Target, a DUF4375 domain-containing protein from an unclassified Hahella: MADKNLETRLREIDWRQYSGPDLYAPDKLIASMLALINLHDQNASNAVGDAILNTLGNNHRGVYYPAALAALDLLINMAEAADQPARMRCARSILNDLYYFEPELGYYDGCSDEELKRFVCTKLQPYSDAKFSL

Starting design, a 74-residue minibinder: SKKEKEKLTEEFIKVIPKYEEDPDYKKLKKAAKALKDGKYKVGADFLENLIENSNNPLLKKDAEKFYKEFKALQ

Predicted structure:
């Protein structure tokens, strides 16, 4: 039931509407998020998390794209759902990374970088502790 | 003192680029961000995580050095 709600919500978002650099891969984003939604194997957590961070941003450079903002509520729902422990821990680690990432410059119209950082940092502060990092 | 911790943070930041290709590069940057923000306990906790979990012995040695130095300044 929770997985059906999450998948429906994921598919209702038009991920192609968001601005991003050439590396932004909305076509891969649904598959990456479905891998997280269906994650049961703790051994796959790092690969699943890295894949999501490389569709919502650039995991190596530590930046996120506008689409990451649209993904936050889905990720938080999974981070707070204890019924799938591997998924919960993976989602918490993704949110931990996003808390420390920076917005990729040039893709956020109508909002200063400082306002954007404050919004993301305030929303993700509960996941900022090192214990959430895989 | 705060001045000593800020100097130590600057020294740590200078170490980070040598690990640019390491899978734990991101976690080093998270430690640096926390330390730059004056969140020294959070930064030290990231260093402890690296000591426990990294597969790179050189990275672990650097993380341990800075972890011990930050703990000594508390």
């Amino acid at each position: 039931m929770a997985d059906k709600n999450l998948e429906t919500r994921l598919r209702e978002i038009d991920w192609r509407q968001y601005s991003g650099p050439d590396l932004y891969a909305p076509d891969k984003l649904i598959a990456s998020m479905l891998a997280l939604i269906n994650l049961h194997d703790q051994n796959a957590s790092n690969a699943v998390g890295d894949a999501i961070l490389n569709t919502l941003g650039n995991n190596h450079r530590g930046v996120y794209y506008p689409a990451a903002l649209a993904a936050l509520d889905l990720l938080i729902n999974m981070a707070e759902a204890a019924d799938q422990p591997a998924r919960m821990r993976c989602a918490r680690s993704i949110l931990n990374d996003l808390y420390y990432f920076e917005p990729e410059l040039g893709y956020y119209d109508g909002c200063s970088d400082e306002e954007l950082k404050r919004f993301v940092c305030t929303k993700l502060q509960p996941y900022s502790d090192a214990k959430f990092s895989l | 003192s705060k001045k000593e911790k800020e100097k130590l943070t600057e020294e740590f930041i200078k170490v980070i680029p040598k690990y640019e290709e390491d899978p734990d590069y991101k976690k080093l940057k998270k430690a640096a961000k926390a330390l730059k923000d004056g969140k020294y306990k959070v930064g030290a906790d990231f260093l402890e995580n690296l000591i426990e979990n990294s597969n790179n012995p050189l990275l672990k040695k650097d993380a341990e050095k800075f972890y011990k130095e930050f703990k000594a300044l508390q």

The site has a helical center, with target Asp50, Asn96 and Asp97 beside the aromatic Tyr99 and Tyr100. It also takes in a loop running from Asn59 to Gly62 and the target's C-terminal stretch, Ser128 to Leu134. The binder's lysine-rich helix 2 meets the center and the loop, while helix 3 lies against Tyr100 and the C-terminal stretch. All binder residues discussed are numbered below 50, and all target residues 50 or above. Structures and binding outcomes alike are computed, and none has been tested experimentally.

## Variant 1: positions 29, 42 and 46

With lysine 29 to isoleucine, valine 42 to threonine and phenylalanine 46 to histidine, predicted binding falls below that of the starting design, the first baseline. Ile29 cannot replace the lysine's hydrogen bonds to the backbone of target His60 and Arg61, and binder Tyr25 and Lys26 lose their packing on that loop. His46 stays against Tyr100 and Ala130 and adds a hydrogen bond to Tyr100, while Thr42 remains peripheral. The looser hold on the loop is a plausible cause, though no mutation is isolated.

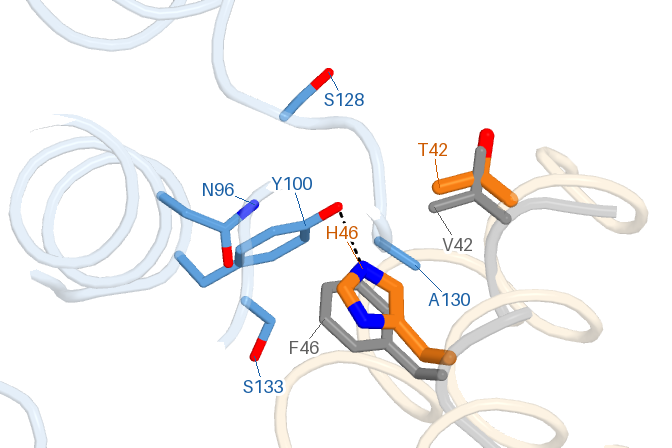
Phenylalanine 46 to histidine and valine 42 to threonine near target Tyr100, Ser128 and Ala130, with old side chains gray, new ones orange and target residues blue. Here and below, any dashes link polar atoms that lie close in one sampled model; the text goes by what most predictions agree on, which may be fewer bonds.

## Variant 2: position 26

Swapped into the baseline, lysine 26 to arginine impairs modeled binding. Arginine keeps the salt bridges to target Asp50 and Asp97, but loses the hydrogen bond to Asn59 and the packing against Asn59 and Phe101. Charge alone seems insufficient here, and the slimmer lysine probably fits better.

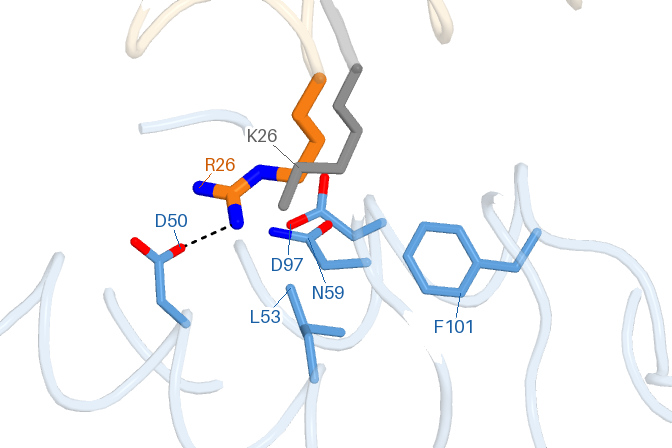
Lysine 26 to arginine among target Asp50, Asn59, Asp97 and Phe101.

## Variant 3: position 20

Given glutamate 20 to arginine, the model expects diminished binding. Either side chain only grazes target His60 from this binder loop, so the contacts do not explain the loss.

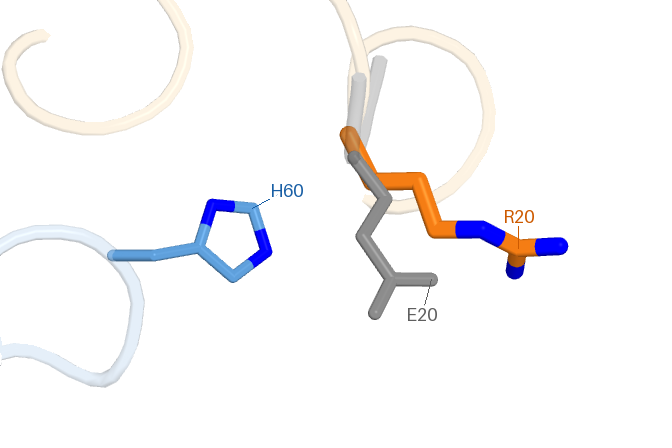
Glutamate 20 to arginine beside target His60.

## Variant 4: positions 30 and 34

If lysine 30 to threonine and alanine 34 to histidine are introduced, the predicted verdict is severe impairment. The binder can no longer be placed reliably. In the baseline, Lys30 hydrogen bonds to target Asn96 and Ser133, pairs with Asp97 and lies against Tyr100. A short, neutral threonine is unlikely to do all this, although histidine crowding Tyr100 could also contribute.

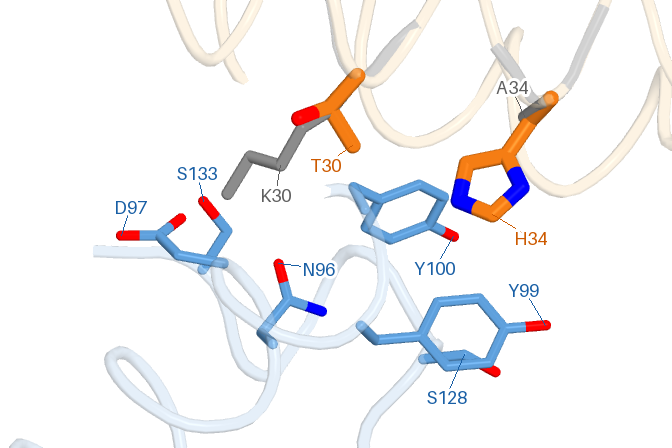
Lysine 30 to threonine and alanine 34 to histidine, overlaid on the earlier pose near target Asn96, Asp97 and Tyr100.

## Variant 5: position 49

Per the model, binding after asparagine 49 to glutamine moves sharply upward. Asn49 hydrogen bonds to the backbone of target Ser133, whereas Gln49 bonds to the backbone of Ala130 and also rests against that residue. The extra methylene apparently brings the same amide to a better partner. This variant becomes the baseline.

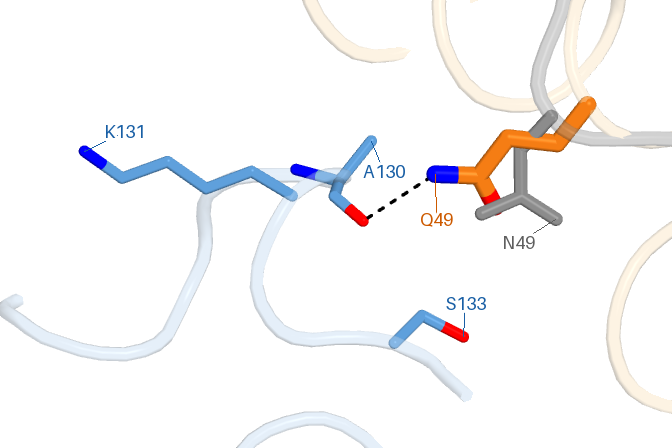
Asparagine 49 to glutamine near target Ala130, Lys131 and Ser133.

## Variant 6: positions 39, 45 and 49

Together, lysine 39 to glutamate, aspartate 45 to tyrosine and glutamine 49 to lysine greatly impair predicted binding. No dependable complex emerges to inspect. The mutations remove an acid near target Asp129, but also the side chains that hydrogen bond to Tyr99 and Ala130. Those losses may outweigh any relief of repulsion.

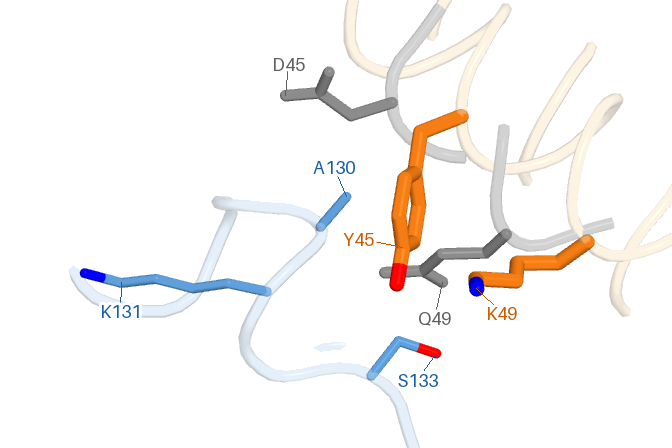
Aspartate 45 to tyrosine and glutamine 49 to lysine near target Ala130, Lys131 and Ser133.

## Variant 7: position 29

Given lysine 29 to arginine, the model expects essentially unaltered binding. Arg29 keeps the hydrogen bond to the backbone of target Arg61 and drops the one to His60, while binder Lys30 gains packing against Asp97. Either long, cationic donor appears to suit this loop. The baseline keeps lysine.

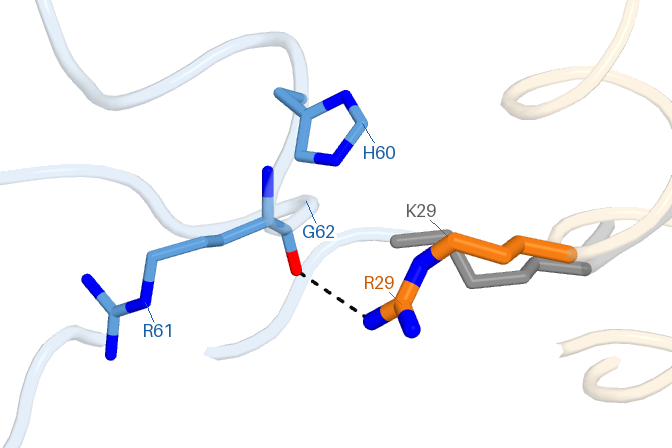
Lysine 29 to arginine beside target His60, Arg61 and Gly62.

## Variant 8: positions 20, 29 and 45

With glutamate 20 to tyrosine, lysine 29 to arginine and aspartate 45 to glycine, the computed verdict is improvement. Tyr20 lies against target His60 and hydrogen bonds to it through backbone, Arg29 again reaches the Arg61 backbone, and Gly45 removes a negative charge near Asp129. Since Arg29 alone is neutral, the gain probably comes from the new packing, the relieved repulsion or both. All three mutations enter the baseline.

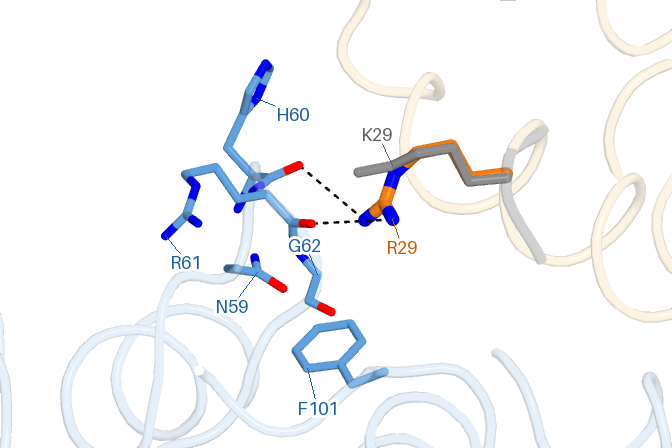
Lysine 29 to arginine with target Asn59, His60, Arg61 and Phe101.

## Variant 9: position 42

After valine 42 to lysine, modeled binding moves downward. Val42 sits against target Asp129, but lysine shifts to Ser128 and forms no salt bridge with the acid. Binder Lys39 also loses its hydrogen bond to Tyr99. The compact valine seems to fit this edge better.

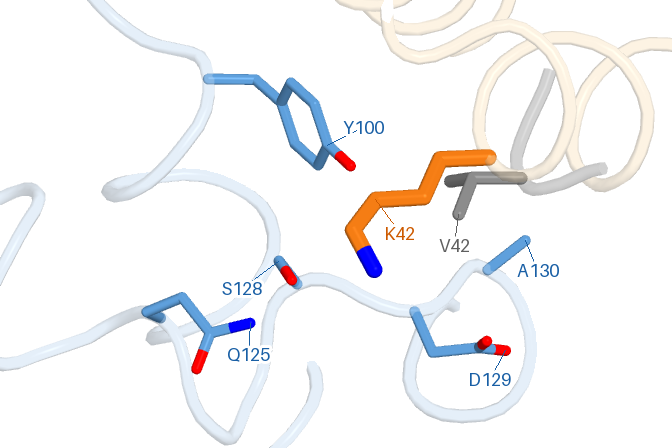
Valine 42 to lysine near target Tyr100, Ser128 and Asp129.

## Variant 10: positions 20, 30 and 33

Placed in the baseline, tyrosine 20 to arginine, lysine 30 to glycine and lysine 33 to alanine severely weaken predicted binding. The model finds no trustworthy arrangement. The ring that meets target His60 is gone, as are both lysines that lie against Tyr100, and glycine may destabilize helix 2. Loss of the Lys30 polar network is a likely contributor, as in variant 4.

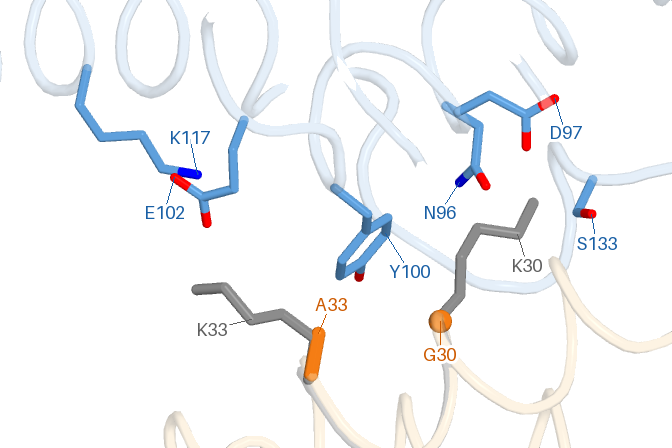
Lysine 30 to glycine and lysine 33 to alanine, overlaid on the earlier pose near target Asp97, Tyr100 and Glu102.

## Variant 11: positions 33, 39 and 49

Given lysine 33 to glutamate, lysine 39 to proline and glutamine 49 to phenylalanine, the model expects greatly diminished binding. Glu33 stays on target Tyr100 but trades one like-charge neighbor, Lys117, for another, Glu102. Pro39 and Phe49 lack side-chain donors and lose contact with Tyr99 and Ala130, respectively. Binder Arg29 also releases Arg61. A new hydrogen bond from Lys27 to target Ser133 apparently cannot offset these scattered losses.

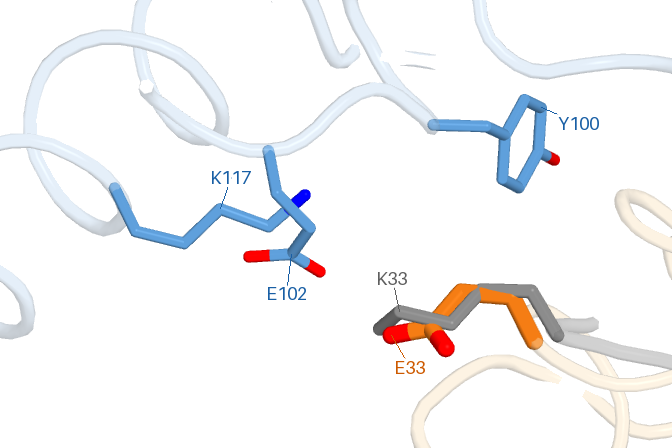
Lysine 33 to glutamate among target Tyr100, Glu102 and Lys117.

## Variant 12: positions 25, 46 and 49

If tyrosine 25 to asparagine, phenylalanine 46 to tyrosine and glutamine 49 to asparagine are introduced, the prediction is a large impairment. Tyr46 adds hydrogen bonds to target Asn96 and the Ser128 backbone. However, Asn25 and the unchanged Tyr20 both leave His60, Lys26 loses its packing on Asn59, and Asn49 scarcely reaches Ala130. Reversing variant 5 probably accounts for part of the drop, and the weakened loop contacts may add to it.

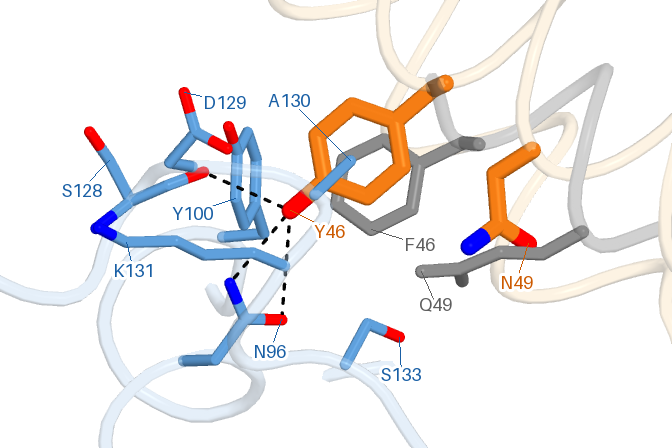
Phenylalanine 46 to tyrosine and glutamine 49 to asparagine near target Asn96, Ser128 and Ala130.

## Variant 13: positions 27 and 30

Per the model, binding after lysine 27 to serine and lysine 30 to glycine drops steeply. The binder's placement becomes uncertain. In the baseline, Lys27 hydrogen bonds to the backbone of target Leu134, which serine may be too short to reach. The result again points to Lys30 without separating the two mutations.

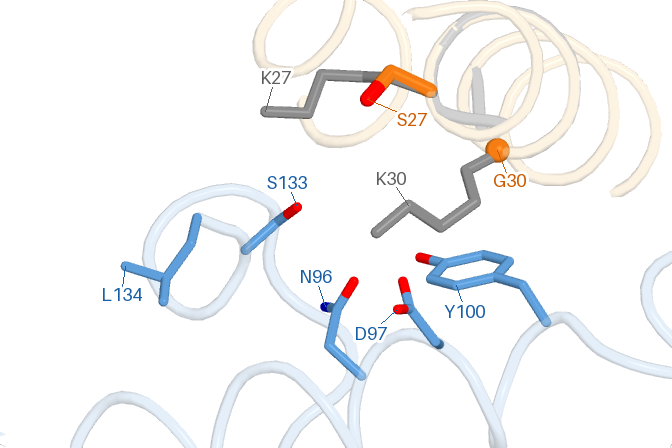
Lysine 30 to glycine and lysine 27 to serine, overlaid on the earlier pose near target Asp97, Ser133 and Leu134.

## Variant 14: positions 33, 39 and 42

Swapping in lysine 33 to arginine, lysine 39 to valine and valine 42 to methionine impairs computed binding. Arg33 gains hydrogen bonds to the backbone of target Tyr99 and Tyr100, though it remains near the positive Lys117. Met42 spreads over Tyr100, Ser128 and Asp129, while Val39 loses touch with Tyr99. That loss may matter, but with so much gained, the contacts give no clear explanation.

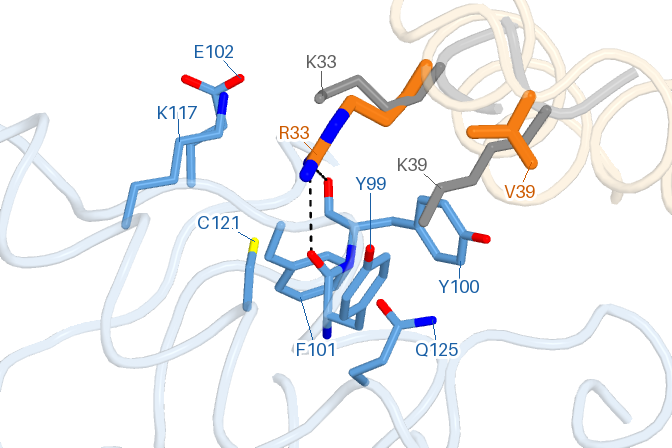
Lysine 33 to arginine and lysine 39 to valine near target Tyr99, Tyr100 and Lys117.

## Variant 15: positions 20 and 30

Given tyrosine 20 to isoleucine and lysine 30 to arginine, the model expects much weaker binding. It yields no reliable bound structure. Arginine preserves the charge, but its broad guanidinium may not fit among target Asn96, Asp97 and Ser133. Removing the Tyr20 ring from His60 could also be responsible.

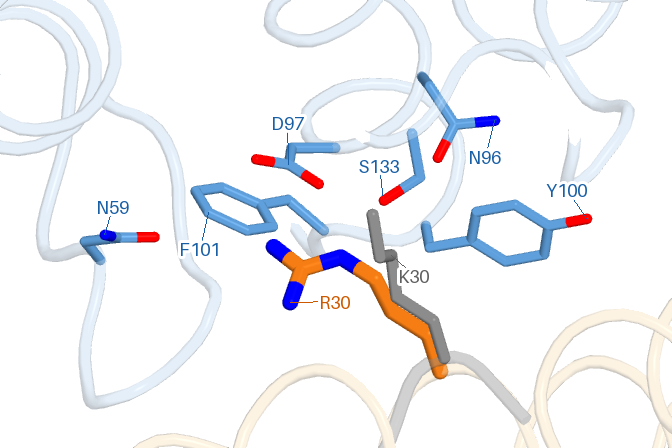
Lysine 30 to arginine among target Asn96, Asp97, Tyr100 and Ser133.

## Variant 16: positions 42, 45 and 49

With valine 42 to tyrosine, glycine 45 to phenylalanine and glutamine 49 to tyrosine, the modeled verdict is severe impairment. Tyr42 covers target Ser128 to Ala130, and Phe45 meets Ala130. Tyr49 gives up the Ala130 hydrogen bond and only brushes Leu134. Binder Lys39 loses its bond to Tyr99, while Lys27 gains one to Ser133. Aromatic bulk seems a poor substitute for a well-placed amide here.

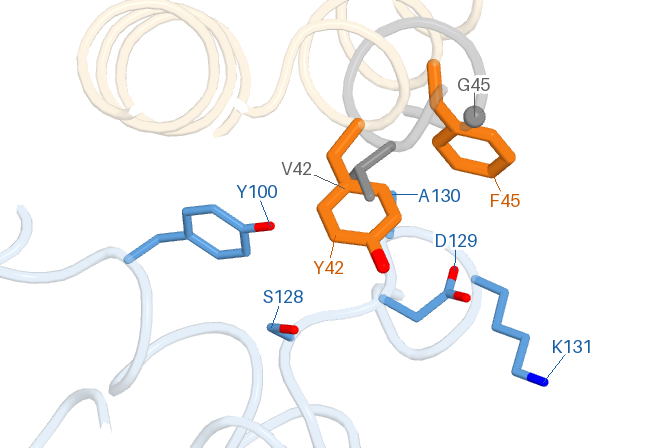
Valine 42 to tyrosine and glycine 45 to phenylalanine near target Ser128, Asp129 and Ala130.

## Variant 17: positions 15 and 37

After valine 15 to isoleucine and aspartate 37 to methionine, predicted binding moves upward. Asp37 has no lasting target contact, whereas Met37 lies against Tyr99 and Tyr100. Binder Ala34 now settles on Tyr100, and Lys39 exchanges its Tyr99 hydrogen bond for packing. A flexible, nonpolar methionine suits aromatic rings and is the likelier source of the gain. Position 15 stays off the interface, though an indirect effect through helix 1 is possible. Both mutations are kept.

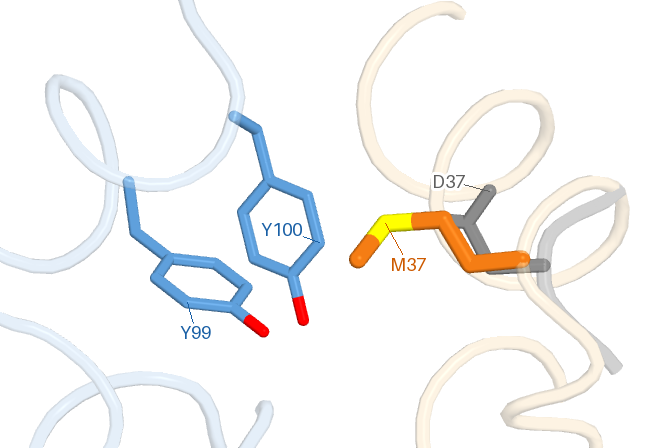
Aspartate 37 to methionine beside target Tyr99 and Tyr100.

## The final design

Variant 17 is the best overall, with predicted binding far better than at the start. It carries Ile15, Tyr20, Arg29, Met37, Gly45 and Gln49. Its interface is modeled with confidence and includes a salt bridge from binder Lys33 to target Glu102.

Final sequence: SKKEKEKLTEEFIKIIPKYYEDPDYKKLRKAAKALKMGKYKVGAGFLEQLIENSNNPLLKKDAEKFYKEFKALQ

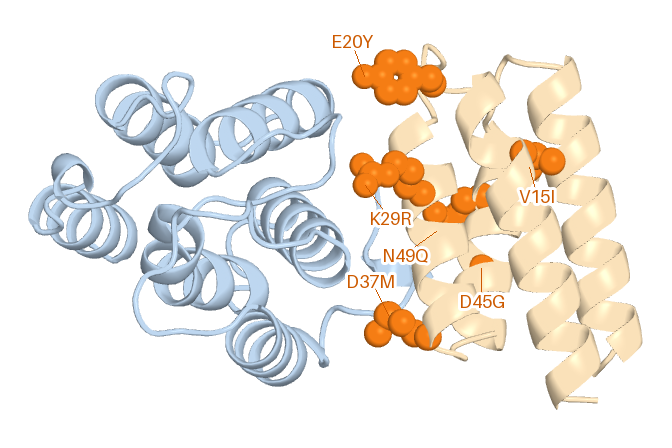
The final complex, with the target pale blue, the binder pale orange and side chains that differ from the start as orange spheres.

## What this target wants

At the center, the predictions favor lysines at binder positions 26 and 30, where they meet target Asp97 and its polar neighbors. Even arginine is worse at 26. Every variant replacing Lys30 loses a reliable pose, although each also carries other mutations.

Along the target's C-terminal stretch, the clearest predicted preference is glutamine at binder position 49, an amide long enough to bond to the Ala130 backbone. The best design pairs it with a compact Val42, an aromatic Phe46 and a small, uncharged residue at 45 near target Asp129.

At the target's His60 loop, the favored designs have tyrosines at binder positions 20 and 25, and lysine or arginine at 29. Over target Tyr99 and Tyr100, they place a nonpolar Met37 and a small Ala34 alongside Lys33 and Lys39. Most of these preferences come from combined mutations and are less certain.

The predictions argue against replacing the central lysines or Gln49, putting arginine at 20 or lysine at 42, and loading helix 3 with extra aromatic rings. In these models, new contacts seldom make up for the loss of well-placed ones.